# Interface variants of an antibody Fv against a HIT domain-containing protein

The target, a HIT domain-containing protein from Pseudomonadota, had the sequence: MTNCVLCKDELKPEEGQLIWRGDDCRVIMVNDPDLPGFCRVIWNRHVAEMTDLSYGERDHLMTLVFAVEEAVRHVMHPDKVNIAALGNMVPHIHWHVIPRFKDDAFFPGSAWSKKTQETKASTLEARRKKSQELPAAIKSVIANLS

The starting Fv was: VH: QVQLQESGPGLVKPSETLSLTCTVSGVFVGFGINHWVRQAPGKGLEWLGVIYYGGITNYNTPFTSRLTISVDTSKNQFSLKLSSVTAADTAVYYCARAKGSVIAHWGQGTLVTVSS VL: EIVLTQSPDFQSVTPKEKVTITCRASQSIGSSLHWYQQKPDQSPKLLIKHASTLLSGIPSRFSGSGSGTDFTLTINSLEAEDAATYYCQQNVQYPWTFGQGTKLEIK

Antibody residues carry the prefix H: (heavy) or L: (light), target residues carry none, and numbering is sequential along each chain. All structures and effects on binding were computed rather than measured.

The site comprised helical surface from Tyr55 to Glu70 and from Val141 to Leu145, bordered by the loop residues Asp23, Asp24, Ser54 and Ser146. CDR-L3 lay against Ser54 to Asp59, while CDR-H1 faced the C-terminal helix. Each step edited the best design so far, termed the template, and was compared with it.

## Contacts around Asn144 and Tyr55

The first edit, H:F28I, made predicted binding stronger and entered the template. In CDR-H1, H:Phe28 had rested against Asn144. Isoleucine kept this contact and added a backbone hydrogen bond to the same residue, perhaps because a smaller, aliphatic side chain let the loop settle closer.

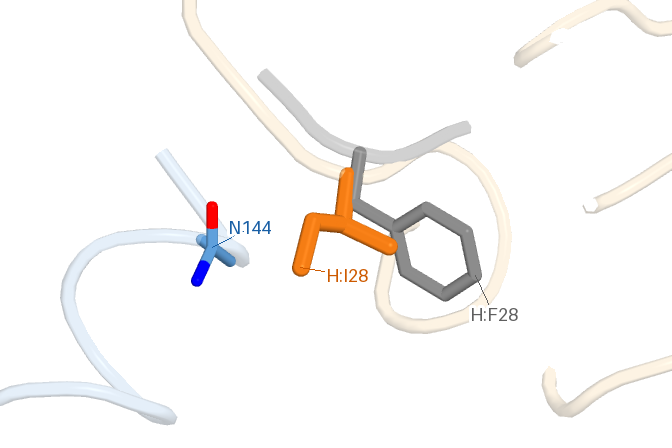
H:F28I beside Asn144, with the old side chain in gray, the new one in orange and the target in blue. Throughout, dashed lines are the polar contacts of just the one model drawn; only those that persist from model to model count as bonds in the text.

L:V92Q, in CDR-L3, was also predicted to bind better and was retained. Glutamine preserved valine's main-chain hydrogen bond with Tyr55 and lay against Ser54, a polar neighbour that may suit its longer, polar side chain. Elsewhere, H:Phe31 lost contact with Val141, and L:Asn91 lost its backbone bond with Tyr55.

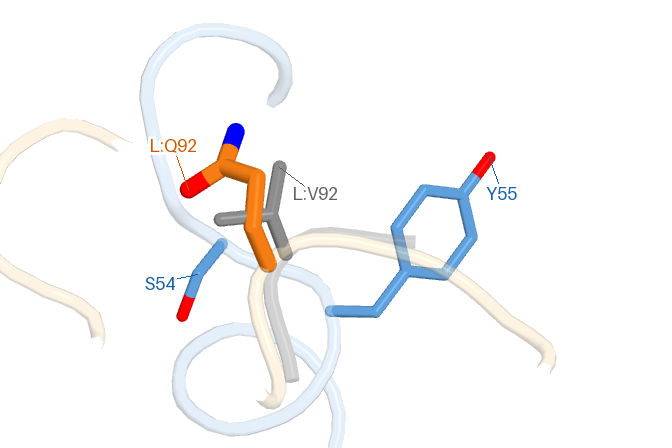
L:V92Q with Ser54 and Tyr55.

Combining H:R97W with L:N91R made predicted binding far weaker, and both edits were discarded. H:Arg97 in CDR-H3 had hydrogen-bonded to the backbone of Asn144, and the L:Asn91 backbone to that of Gly56. The variant could not be placed reliably. Loss of arginine's polar reach and crowding near Gly56 were both plausible causes.

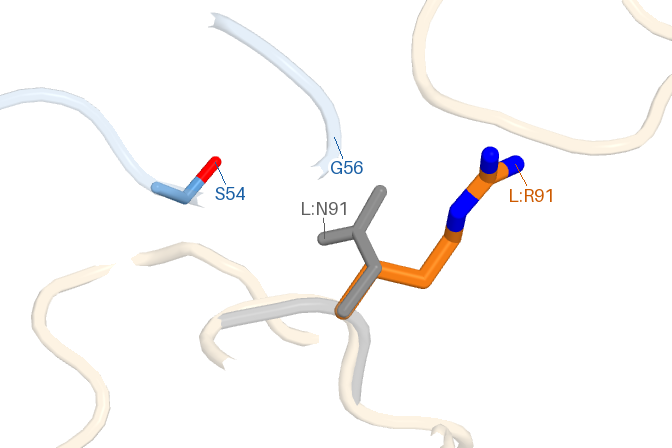
L:N91R laid onto the template's pose, near Ser54 and Gly56.

## The surface from Ser54 to Asp59

With H:I33L in CDR-H1, the model found the Fv far less likely to bind, so isoleucine stayed. Leucine still met Asp59 and also reached Thr63, while H:Phe31 gained packing against Val141 and Leu145, and L:Tyr94 against Asp59. These added contacts did not explain the loss.

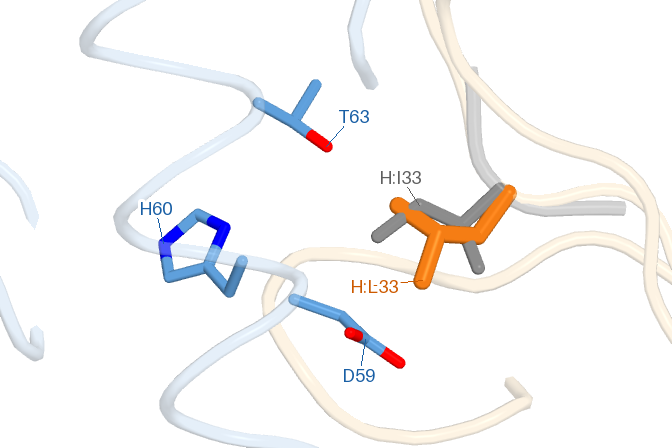
H:I33L with Asp59, His60 and Thr63.

The pair L:S32L and L:Y94M was predicted to bind far worse and was dropped. L:Ser32 in CDR-L1 had only grazed Ser54, whereas L:Tyr94 in CDR-L3 had packed against Tyr55 and hydrogen-bonded to Asp59. No dependable pose emerged. Methionine lacks both the ring and the hydroxyl, although a bulkier residue at L:32 may also have contributed.

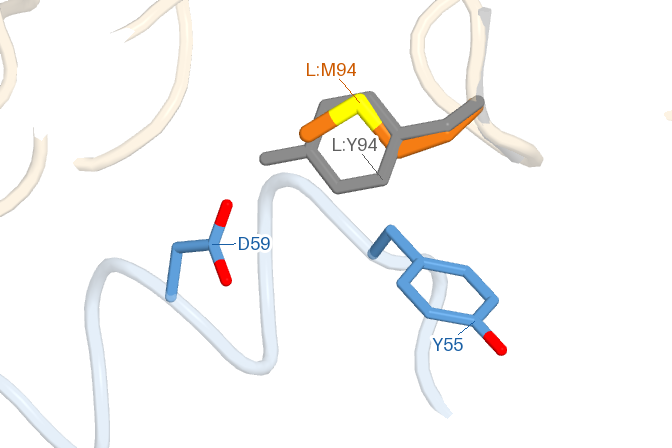
L:Y94M laid onto the template's pose, with Tyr55 and Asp59.

L:S32A with L:N91D left predicted binding about the same, and the template stood. Alanine, like serine, scarcely reached Ser54. L:Asp91 kept the backbone bond with Gly56, packed against that residue and restored the backbone bond with Tyr55. H:Phe31 also gained contact with Leu145, and H:Ser101 with His60, without net benefit.

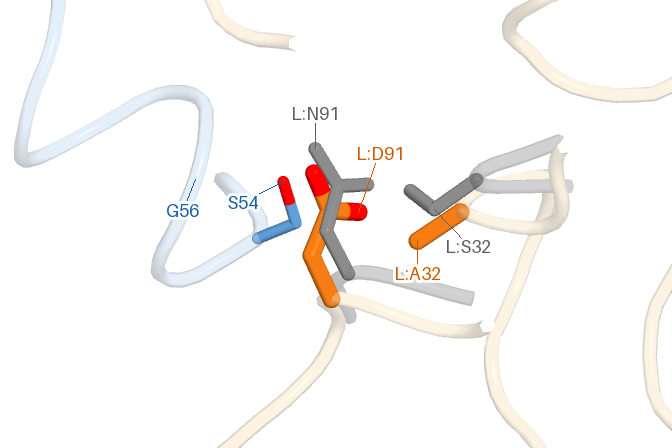
L:N91D and L:S32A near Ser54 and Gly56.

When H:Y52L was paired with L:S32A, predicted binding became stronger, and both edits were carried forward. Leucine in CDR-H2 lay against Asp59 as tyrosine had, L:Ala32 remained at the margin of Ser54, and H:Phe31 regained Val141. The neutral preceding step pointed toward H:Y52L as the cause, but neither edit was tested alone.

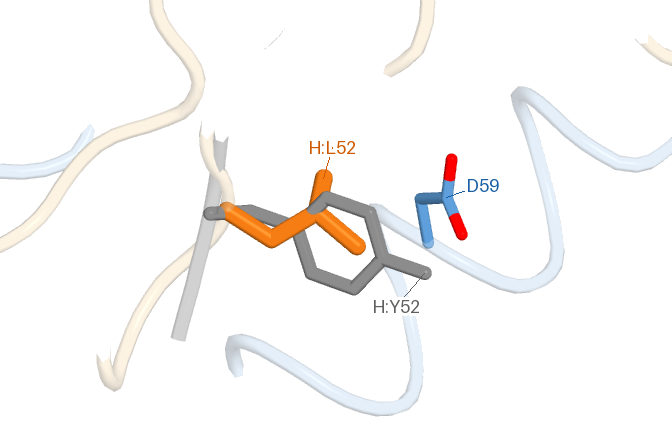
H:Y52L against Asp59.

## The acidic rim and the heavy-chain loops

L:H50N, in CDR-L2, made no appreciable difference to predicted binding and was not adopted. Histidine had brushed Asp24 and Glu57, and asparagine made no persistent contact, suggesting that this edge position contributed little.

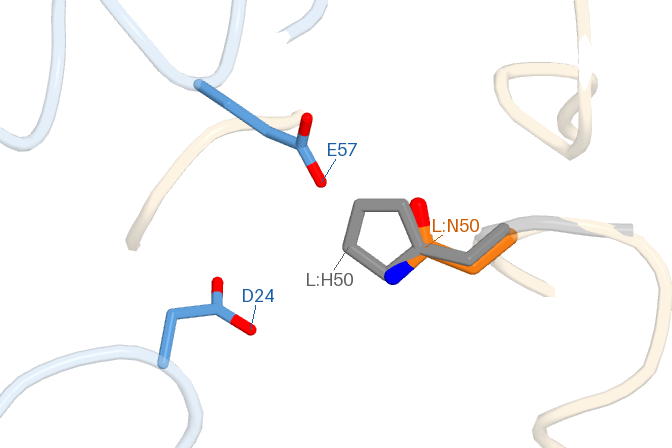
L:H50N near Asp24 and Glu57.

The variant carrying H:G32D and H:L52I was predicted to bind worse and was set aside. H:Asp32, like glycine, only skirted Asn144 and Leu145, and H:Ile52 still met Asp59. H:Phe31, however, left Asn144 for Ala67, Glu70 and Leu145. Replacing a flexible glycine may have reshaped CDR-H1, though an effect of the β-branched isoleucine could not be excluded.

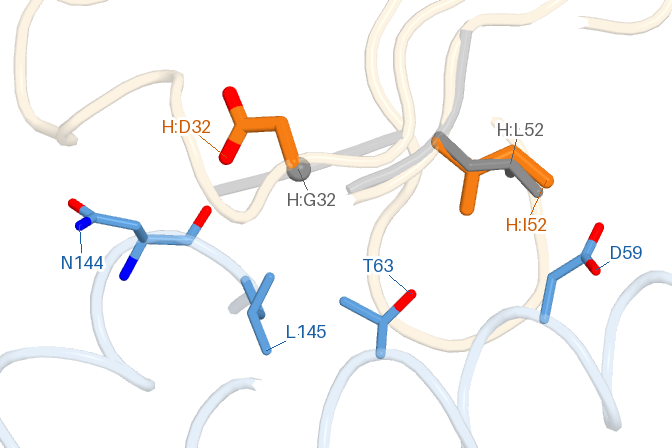
H:L52I and H:G32D with Asp59, Thr63, Asn144 and Leu145.

## Along the helix from Tyr55 to Glu70

L:Y94W greatly weakened predicted binding and was rejected. Tryptophan maintained the packing against Tyr55 but lost the hydrogen bond to Asp59. This single edit suggested that an aromatic ring was insufficient, and that the position needed tyrosine's hydroxyl, its smaller size, or both.

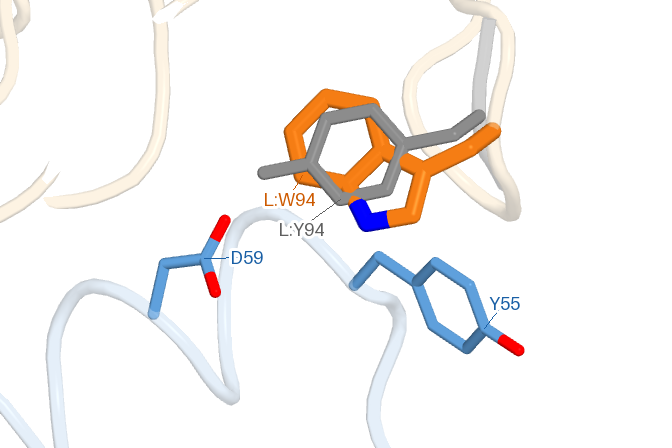
L:Y94W with Tyr55 and Asp59.

After H:I28V and H:Y53P, the Fv was about as likely to bind by the model, and the template was unchanged. Valine reproduced isoleucine's packing and backbone bond at Asn144. H:Tyr53 in CDR-H2, initially hydrogen-bonded to Glu70, by now lay against Thr63 and Phe66. Proline kept only Thr63, so the contact with Phe66 appeared dispensable.

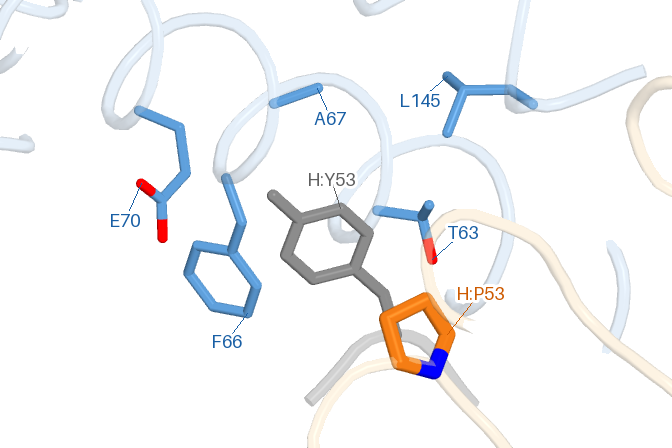
H:Y53P with Thr63, Phe66, Ala67, Glu70 and Leu145.

Predicted binding was far weaker with L:N91H, and asparagine was kept. Histidine preserved the backbone bond with Gly56 and added hydrogen bonds to Ser54, but its packing shifted from Gly56 to Glu57. The ring may have been too large for the close approach to glycine. That reading fitted the earlier pairs containing the similarly sized aspartate and the much longer arginine.

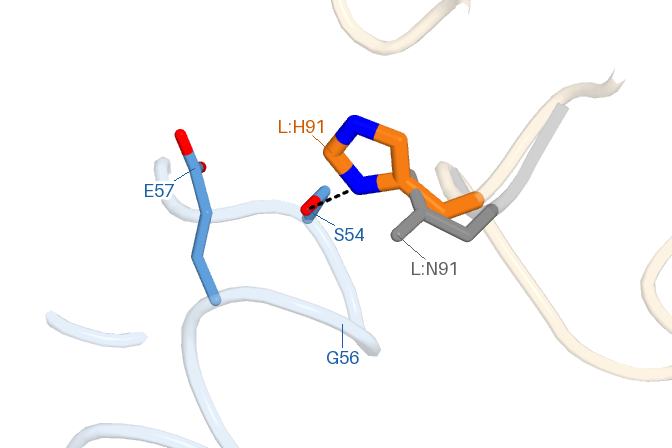
L:N91H beside Ser54, Gly56 and Glu57.

H:S101N together with L:Y94T was predicted to bind much worse, and neither edit was retained. In CDR-H3, H:Ser101 had sat against Gly56 and Glu57. Asparagine held these contacts, reached His60 and hydrogen-bonded to Asp24. L:Thr94, meanwhile, hardly met Tyr55 and made no bond to Asp59. Losing the tyrosine was a likely cause, given L:Y94W, but this step did not separate the edits.

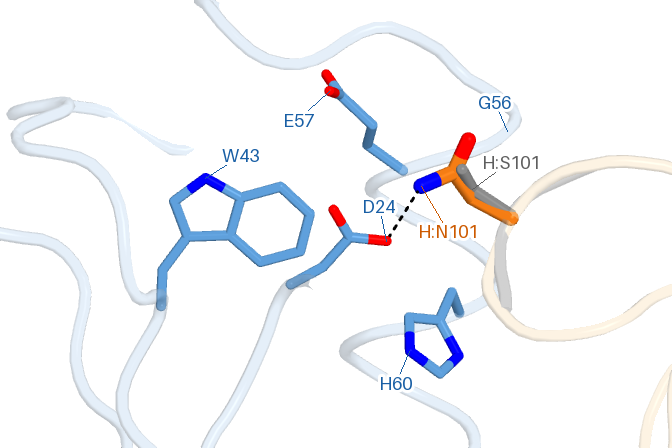
H:S101N among Asp24, Trp43, Gly56, Glu57 and His60.

## Heavy-chain contacts across both helices

H:I28L left predicted binding essentially unchanged, and isoleucine remained. Leucine made the same packing contact and backbone bond with Asn144. As with valine, the exact branching of the aliphatic side chain seemed unimportant.

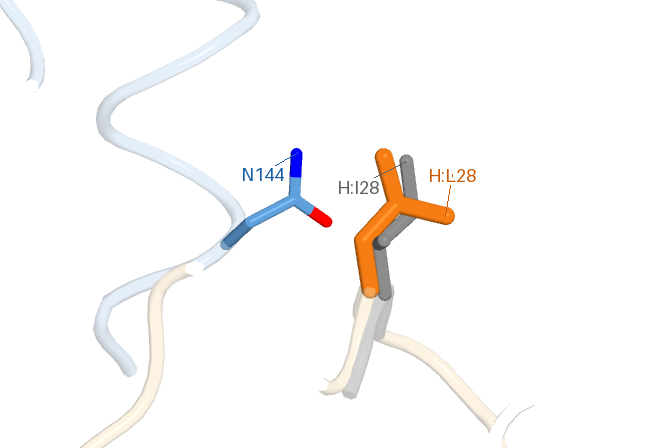
H:I28L beside Asn144.

The H:L52K variant was predicted to bind about as well as the template and did not replace it. Lysine kept leucine's contact with Asp59 and added a salt bridge to it. The cost of desolvating and ordering a flexible, charged side chain may have offset that attraction.

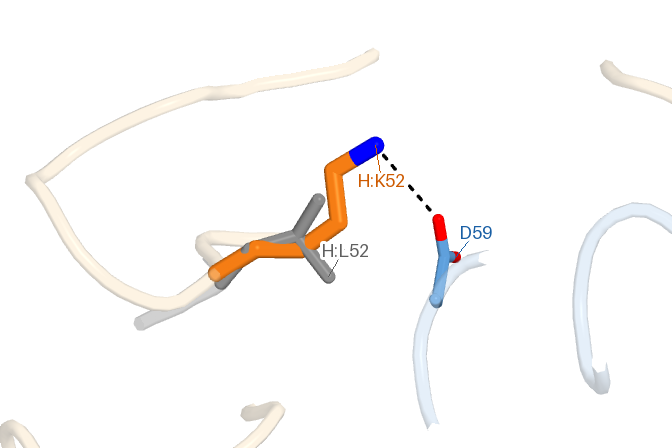
H:L52K against Asp59.

With H:F31Y, predicted binding was again similar, so phenylalanine stayed. The ring still lay against Val141 and Asn144, while tyrosine added packing and a hydrogen bond at Glu70. That bond may simply have replaced bonds to water.

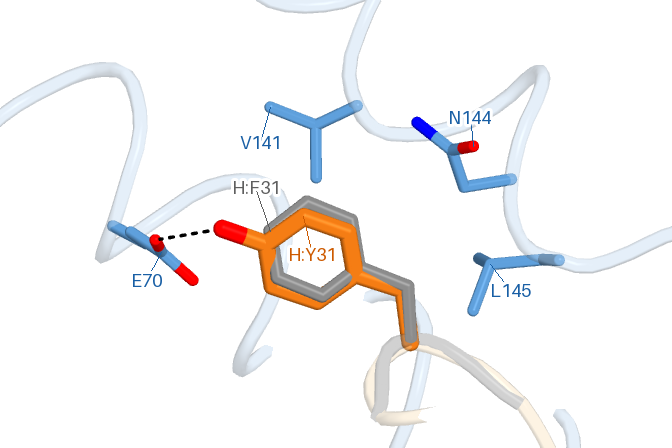
H:F31Y with Glu70, Val141, Asn144 and Leu145.

H:S101R made the Fv far less likely to bind, by the model, and was discarded. Serine had fitted closely against Gly56 and Glu57, whereas the arginine variant had no trustworthy placement. Its bulk probably outweighed any attraction to the nearby acidic residues.

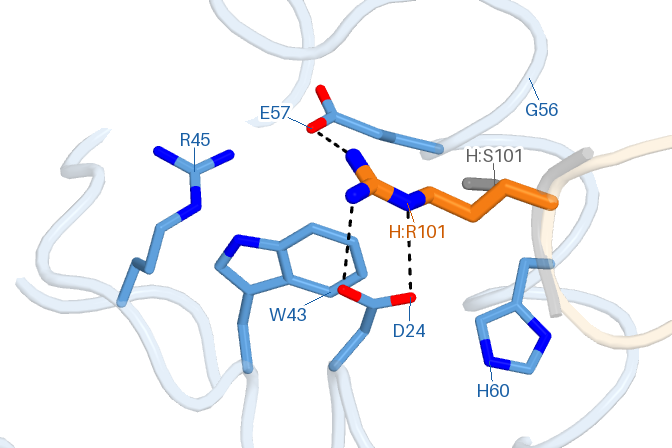
H:S101R laid onto the template's pose, among Asp24, Trp43, Arg45, Gly56, Glu57 and His60.

## The interface as a whole

The best design carried H:F28I, H:Y52L, L:S32A and L:V92Q, and was predicted to bind far better than the starting Fv.

Its sequence was: VH: QVQLQESGPGLVKPSETLSLTCTVSGVIVGFGINHWVRQAPGKGLEWLGVILYGGITNYNTPFTSRLTISVDTSKNQFSLKLSSVTAADTAVYYCARAKGSVIAHWGQGTLVTVSS VL: EIVLTQSPDFQSVTPKEKVTITCRASQSIGSALHWYQQKPDQSPKLLIKHASTLLSGIPSRFSGSGSGTDFTLTINSLEAEDAATYYCQQNQQYPWTFGQGTKLEIK

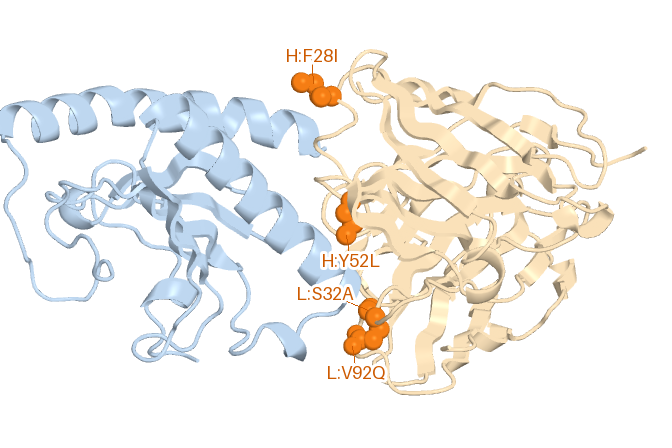
The final complex, with the target in pale blue, the Fv in pale orange and the side chains that differ from the start as orange spheres.

In this model, CDR-L3 held Ser54 to Gly56 through backbone bonds from L:Asn91 and L:Gln92 and further packing from L:Gln93, L:Tyr94 and L:Trp96. H:Ile33, H:Leu52 and L:Tyr94 converged on Asp59. H:Val27, H:Ile28 and H:Phe31 surrounded Asn144, H:Arg97 bonded to the backbone of Asn144 and Ser146, and the framework residue L:Lys49 formed a salt bridge with Asp23.

The predictions favored tyrosine at L:94 to span Tyr55 and Asp59, isoleucine at H:33, glutamine at L:92 and an aliphatic residue at H:28. Beside Gly56 they favored compact side chains, namely asparagine or possibly aspartate at L:91 and serine at H:101. Leucine or lysine served at H:52, and phenylalanine or tyrosine at H:31, while H:53 and L:50 appeared tolerant. They argued against bulk near Gly56, against replacing L:Tyr94 or H:Ile33 and, on paired edits alone, against changing H:Gly32 or H:Arg97. Extra hydrogen bonds or salt bridges did not by themselves ensure stronger predicted binding.